# Fitting a minibinder to a sterol-binding domain protein

A methionine on one helix of the target, a sterol-binding domain protein, touches all three helices of an 84-residue minibinder. Its flexible, oily side chain belongs to a methionine-rich patch with a polar rim.

Target sequence: MSDLAAITQKITAAVGENSGLGKIVKLDFGDDGKILINAANVPNVVSNEDGPADTTVVVSIDNLKALAQGQLDPMMAFMQGKLKIIGDMGIAQKLVPLLKG

Starting binder: SMTRAEADVRIRQLREFEEDEVDDLLAKGPTREELREFLEKLDEYEEAYLEPFRQQGVTSRYYRRQVEEAFDAARRRVRRRLGQ

Predicted complex (target, then binder):
Amino acid sequence: MSDLAAITQKITAAVGENSGLGKIVKLDFGDDGKILINAANVPNVVSNEDGPADTTVVVSIDNLKALAQGQLDPMMAFMQGKLKIIGDMGIAQKLVPLLKG
Amino acid sequence: SMTRAEADVRIRQLREFEEDEVDDLLAKGPTREELREFLEKLDEYEEAYLEPFRQQGVTSRYYRRQVEEAFDAARRRVRRRLGQ
Repeated sequence: MSDLAAITQKITAAVGENSGLGKIVKLDFGDDGKILINAANVPNVVSNEDGPADTTVVVSIDNLKALAQGQLDPMMAFMQGKLKIIGDMGIAQKLVPLLKG
Repeated sequence: SMTRAEADVRIRQLREFEEDEVDDLLAKGPTREELREFLEKLDEYEEAYLEPFRQQGVTSRYYRRQVEEAFDAARRRVRRRLGQ
């Protein structure tokens, strides 16, 4: 199973039917692919296809795993350029707690 | 090297990130000790944010001041709560 497939399964489980995000969030892993979390409607839909989003988070799969495991602080990741956010910062900040738990 | 337009976008995002972090902190009804701990973390975050630019030899006074002012704005919000 690819790293993309594995993290997609974890995110799908964490999102469930209603993540509470309320918007469309895209995780952009560059050459490794992307995850689109469409939480604008219930049930929420997670896919690996590209599409428009309210917020795009540009991050590596490894850094996203570290964020989810509590090994990397989100603010520190942002300060170090490991996390780039296009659009609504508030939605991006909700994502890390969701993945942790 | 970063253009001025790119730096302006980055600074706006930094301010937004910090505003949201402070909003989240204050919404939790933090103790005075938690507020002081957050001020210490802001110092650590600012140093971590500025360090890569020093290592790369980027010394723009304008950009450094914008970063410093963003962190100072966050500090003022937290200090205001401590003064209540």

Every structure here, and every verdict on whether binding rises, falls or holds, comes from computation rather than measurement. Each mutant is made from and compared with the baseline, the best design so far.

## Y49I

Problem: Binder Tyr49, on helix 2, rests against target Met79. Does Y49I improve complementarity at the interface?

Solution: No, predicted binding worsens. The mutant has no reliable bound pose. A short, branched isoleucine may be a poor substitute for a flat ring against methionine.

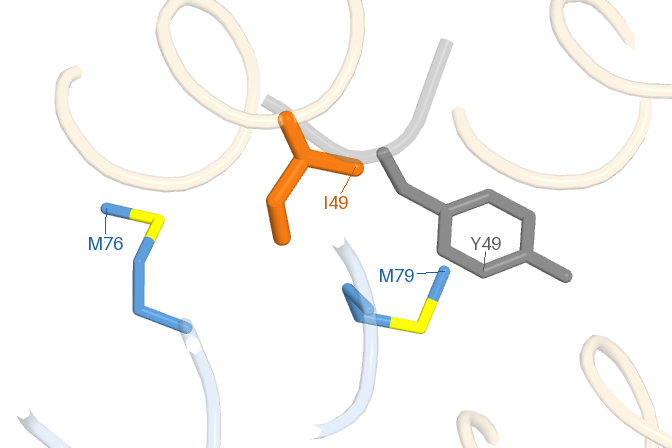
Y49I beside target Met76 and Met79, with the old side chain gray, the new one orange and target residues blue. Each close-up shows one of several predicted models, with close polar atoms joined by dashes; a bond that most other predictions lack is treated as absent in the text.

## Y45V

Problem: Binder Tyr45, on helix 2, hydrogen-bonds to target Asp73 and touches Asp73, Met75 and Met76. Is Y45V a favorable change?

Solution: No, it is predicted to be unfavorable. The binder's placement becomes uncertain, perhaps because valine is too short to reach across the methionines.

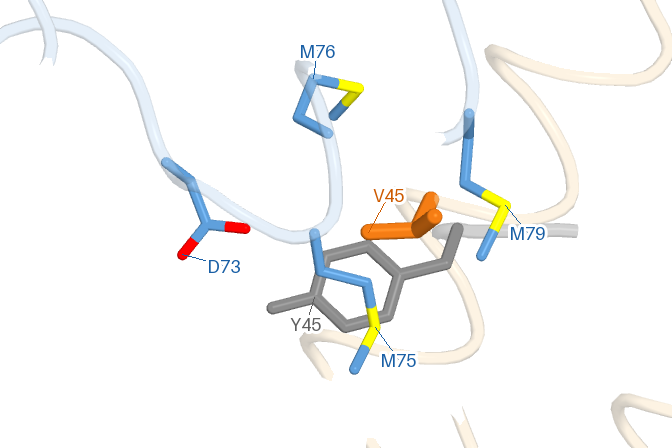
Y45V with target Asp73, Met75, Met76 and Met79.

## E16W

Problem: Binder Glu16, on helix 1, lies against target Met89. Does E16W leave predicted affinity intact?

Solution: No, computed affinity drops sharply. No convincing complex emerges, so the cause is unclear, though tryptophan may be too bulky here.

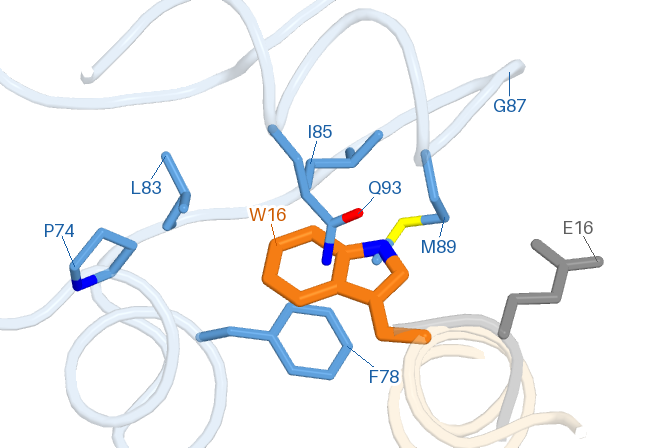
E16W overlaid on the baseline pose, near target Phe78, Ile85, Met89 and Gln93.

## Y49R

Problem: Y49R replaces the binder ring touching target Met79 with arginine. Would one expect it to bind less well than the baseline?

Solution: Yes, much weaker binding is expected. There is no dependable pose to inspect, but burying a charge against methionine is probably costly.

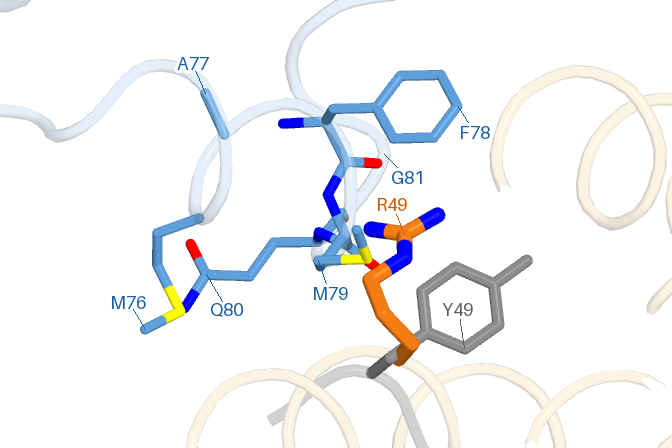
Y49R overlaid on the baseline pose, with target Met76 through Gly81.

## F17A

Problem: Binder Phe17, on helix 1, contacts target Phe78, Ile85 and Met89. True or false: F17A boosts predicted affinity.

Solution: True, predicted affinity goes up, and F17A joins the baseline. Ala17 touches target Met75, binder Glu18 loses its contact with that residue, and binder Tyr45 gains one with target Met79. Removing the large ring may let the helices settle more comfortably onto the patch.

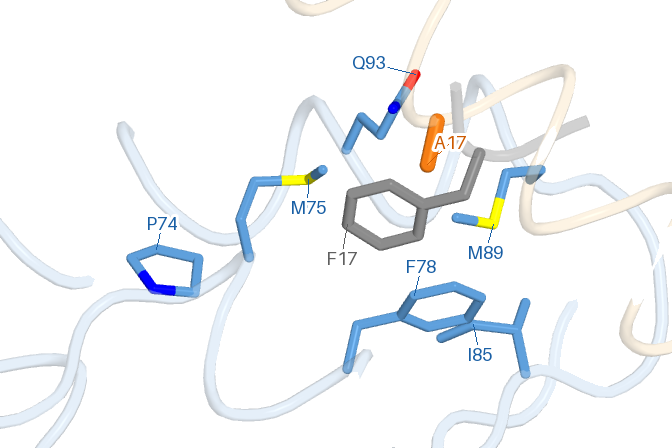
F17A with target Met75, Phe78, Ile85 and Met89.

## Y49F

Problem: Y49F removes the hydroxyl from binder Tyr49, which lies against target Met79. Does it improve the fit?

Solution: Yes, modelled binding improves greatly, and the edit is kept. Phe49 still touches Met79, and binder Arg10 gains a hydrogen bond to that residue's backbone. The position seems to suit an aromatic ring with no polar tip to bury.

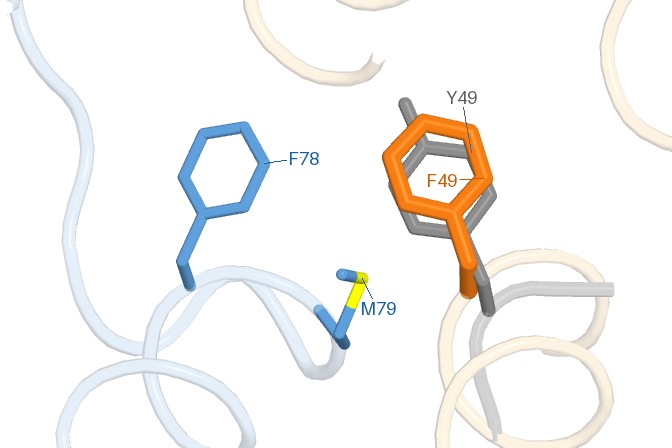
Y49F with target Phe78 and Met79.

## A48G

Problem: Binder Ala48, on helix 2, only grazes target Met76, Met79 and Gln80. Would you call A48G favorable?

Solution: No, the prediction is strongly unfavorable. Glycine makes the same faint contacts, so they do not explain the loss. Its flexibility may destabilize the helix carrying binder Tyr45 and Phe49.

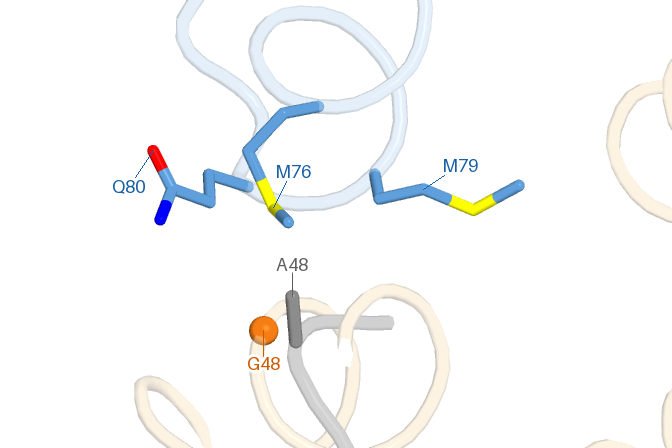
A48G with target Met76, Met79 and Gln80.

## Y45M

Problem: Binder Tyr45 now spans target Met75, Met76 and Met79 while hydrogen-bonding to Asp73. Does Y45M preserve predicted affinity?

Solution: No, computed affinity falls steeply. Met45 touches all three methionines but loses the hydrogen bond, while binder Lys41 gains a salt bridge to target Asp73. These contacts alone do not explain the drop. Holding such a flexible side chain in place may carry a cost.

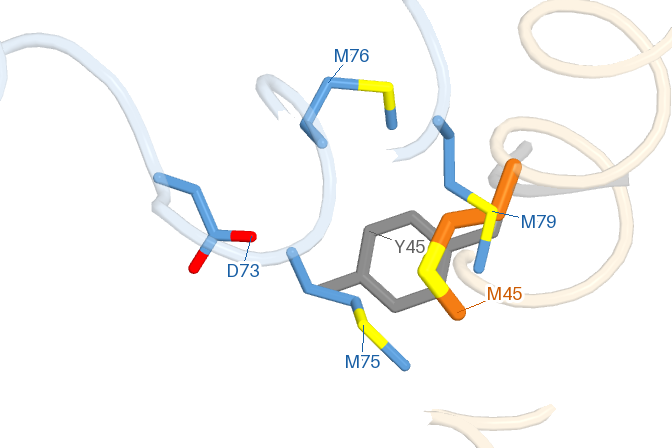
Y45M with target Asp73, Met75, Met76 and Met79.

## E21L

Problem: Binder Glu21, on helix 1, leans on target Met75. Should we anticipate weaker binding from E21L?

Solution: No, comparable binding is predicted, and the baseline keeps Glu21. Leucine also meets Met75, suggesting that glutamate's carbon stem already supplies the useful contact.

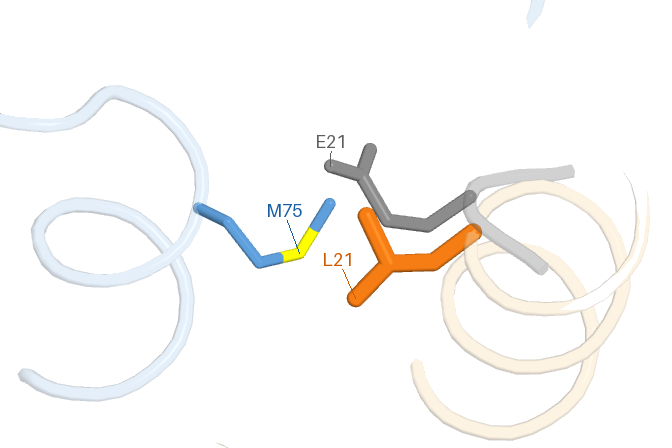
E21L with target Met75.

## Q13M

Problem: Binder Gln13, on helix 1, touches target Phe78 and Met89 and hydrogen-bonds to the backbone of Ile85. True or false: Q13M raises predicted affinity.

Solution: False, predicted affinity goes far down. Met13 contacts target Phe78 and Ile85 without the hydrogen bond, and binder Arg10 loses a bond to the Phe78 backbone. Glutamine's amide probably provides an anchor that nonpolar contact cannot replace.

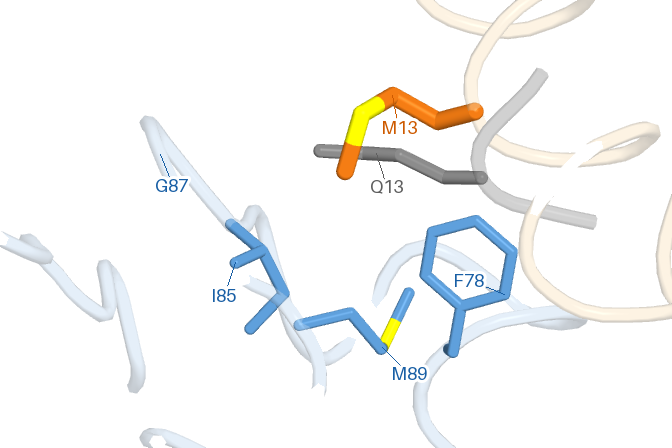
Q13M with target Phe78, Ile85, Gly87 and Met89.

## E21K

Problem: E21K reverses the charge of binder Glu21, which touches target Met75. Does it improve complementarity?

Solution: No, modelled binding is much worse. The mutant finds no trustworthy pose. Since neutral leucine is tolerated, the added positive charge is a likelier cause than the missing negative one.

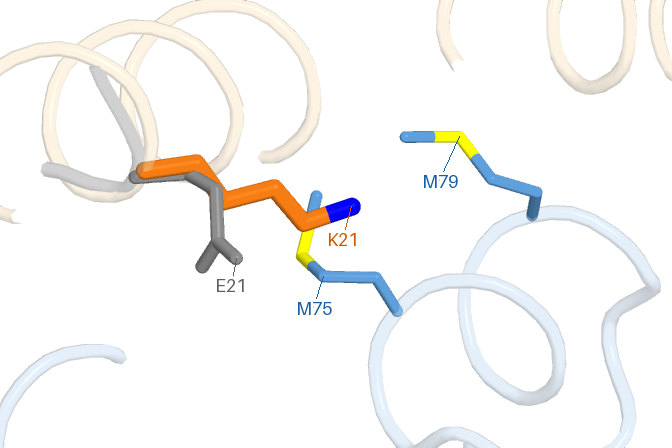
E21K overlaid on the baseline pose, with target Met75 and Met79.

## D20F

Problem: Binder Asp20, on helix 1, just brushes target Gln93. Is D20F favorable for binding?

Solution: It is predicted to be neutral, so Asp20 stays. Phenylalanine makes fuller contact with Gln93, but a ring laid against a polar side chain probably earns little.

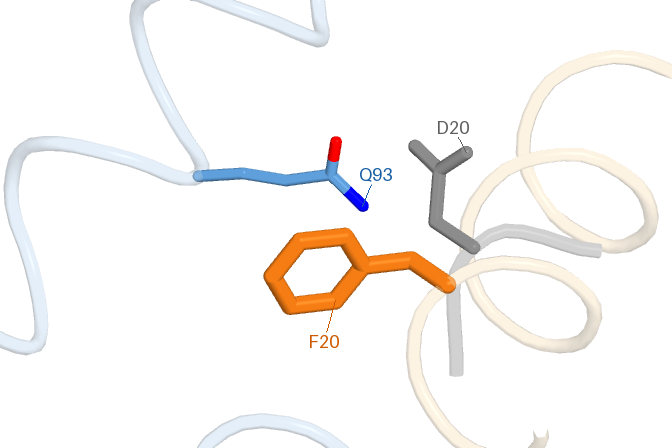
D20F with target Gln93.

## E21P

Problem: E21P puts proline where binder Glu21 meets target Met75. Does predicted affinity remain intact?

Solution: No, computed affinity drops heavily. The bound arrangement is uncertain. Proline lacks the backbone hydrogen that helical bonding needs and probably distorts helix 1.

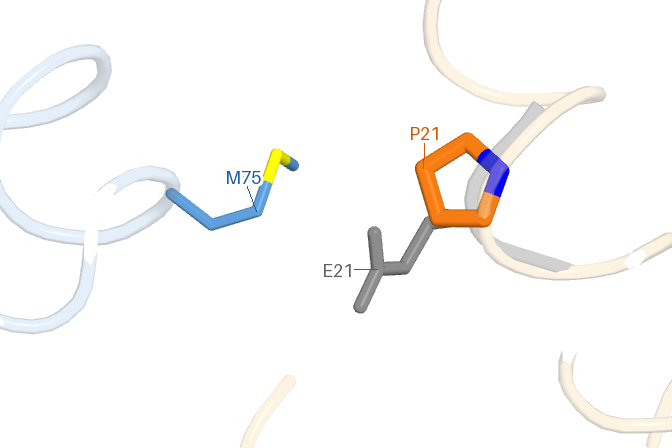
E21P overlaid on the baseline pose, with target Met75.

## E44K

Problem: Binder Glu44, on helix 2, makes glancing contact with target Met76. Would one expect E44K to bind less well?

Solution: No, similar binding is expected, and the baseline stands. Lysine skims Met76 just as lightly, so charge seems to matter little at this peripheral spot.

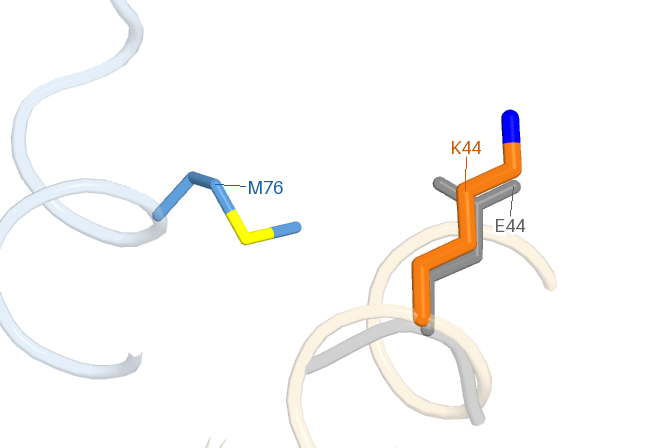
E44K with target Met76.

## P52E

Problem: Binder Pro52, on helix 2, scarcely reaches target Met79 and Gln80. True or false: P52E boosts predicted affinity.

Solution: True, computed affinity rises, and P52E enters the baseline. Glu52 settles against target Gln80 and the loop residue Gly81. Its longer reach may help, as may removing proline from a helix, and this mutant cannot separate the two effects.

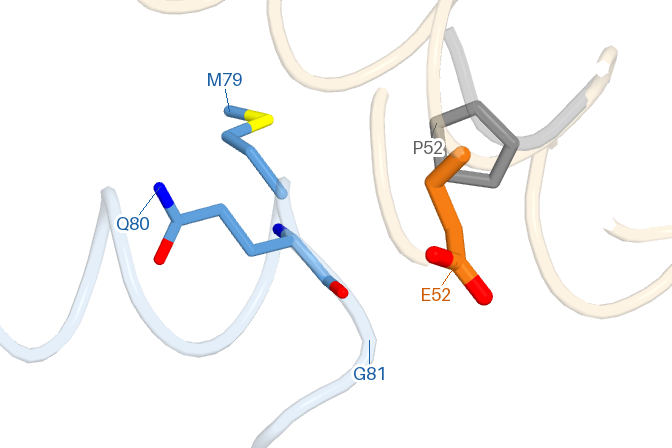
P52E with target Met79, Gln80 and Gly81.

## D24K

Problem: Binder Asp24, on helix 1, has no consistent contact with the target. Does D24K improve complementarity?

Solution: No, predicted binding is essentially unchanged, and Asp24 stays. Lysine finds no lasting partner either, so the position is probably too remote to matter.

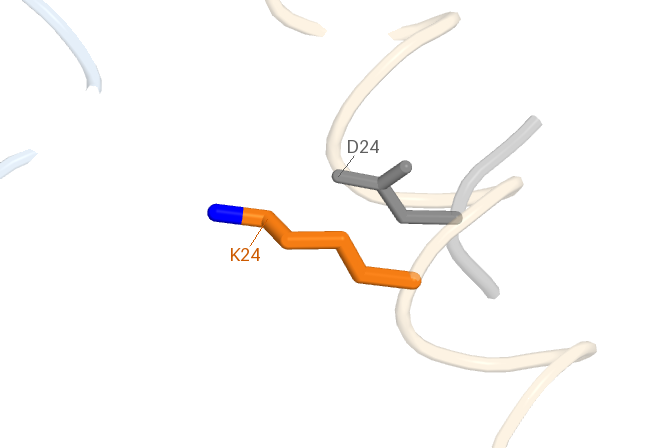
D24K, with no target residue near enough to draw.

## Q13V

Problem: Binder Gln13 bonds to the backbone of target Ile85 and touches Phe78 and Met89. Could Q13V be a favorable change?

Solution: No, it is predicted to be highly unfavorable. Valine keeps only the Phe78 contact, although binder Ala17 now reaches target Met89. Both replacements for Gln13 lose the backbone bond, which strengthens the case that the amide matters.

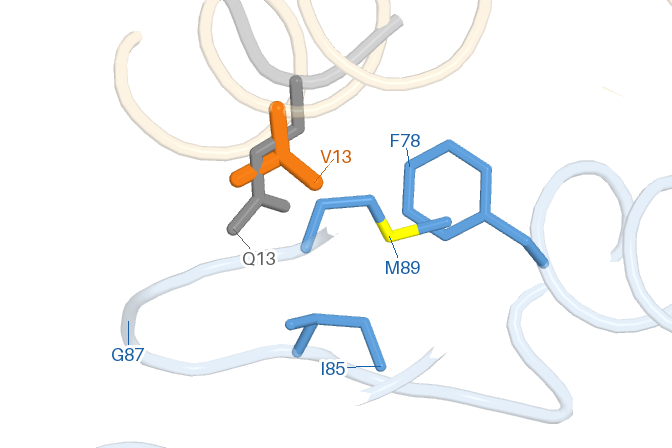
Q13V with target Phe78, Ile85, Gly87 and Met89.

## Y45L

Problem: Binder Tyr45 bonds to target Asp73 and covers Met75, Met76 and Met79. Does Y45L leave predicted affinity intact?

Solution: Yes, computed affinity holds about level, and the baseline keeps Tyr45. Leucine covers the same methionines without the hydrogen bond, and binder Lys41 forms a salt bridge to target Asp73.

Y45M shows the same contacts yet fares badly, so the salt bridge alone cannot explain this tolerance. Leucine may suit the patch because it is longer than valine and less flexible than methionine, though the three mutants come from different baselines.

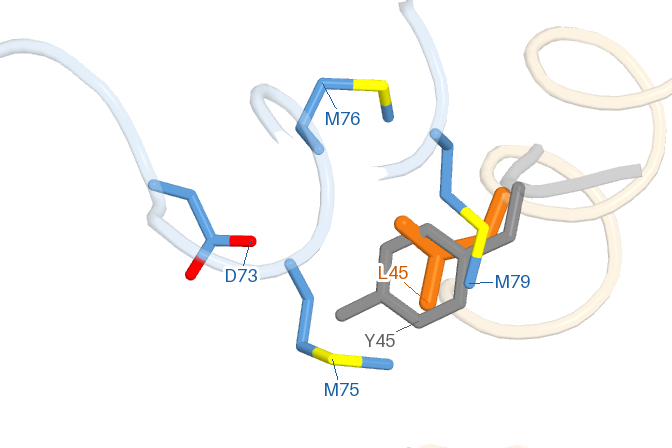
Y45L with target Asp73, Met75, Met76 and Met79.

## F17A, Y49F and P52E together

The best design carries these three edits and is predicted to bind far better than the start, with a confidently modelled interface.

Final binder: SMTRAEADVRIRQLREAEEDEVDDLLAKGPTREELREFLEKLDEYEEAFLEEFRQQGVTSRYYRRQVEEAFDAARRRVRRRLGQ

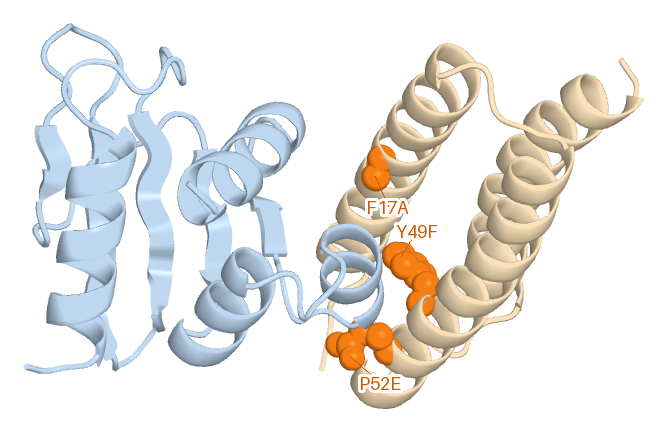
The final complex, with the target pale blue, the binder pale orange and the side chains changed by F17A, Y49F and P52E as orange spheres.

## What this target wants from a binder

The predictions favor nonpolar cover for the target's methionines. Binder Leu14, Tyr45, Phe49 and Phe71 surround target Met79, with phenylalanine the best residue tried at position 49. Binder position 45 also spans target Met75 and Met76 and accepts tyrosine or leucine. At binder position 17, small alanine beats phenylalanine, while position 21 takes either glutamate or leucine against target Met75.

Around that core, the models favor polar side chains that reach the target's backbone: binder Gln13 bonds to target Ile85, and binder Arg10 to target Phe78 and Met79. At the rim, binder Glu16 lies against target Met89, and binder Glu52 against target Gln80 and Gly81.

On the binder, the predictions argue against methionine or valine at 13 and 45, tryptophan at 16, lysine at 21, and isoleucine or arginine at 49. They also disfavor residues that tend to break helices, whether proline at 21 and 52 or glycine at 48, even where the side chain hardly meets the target.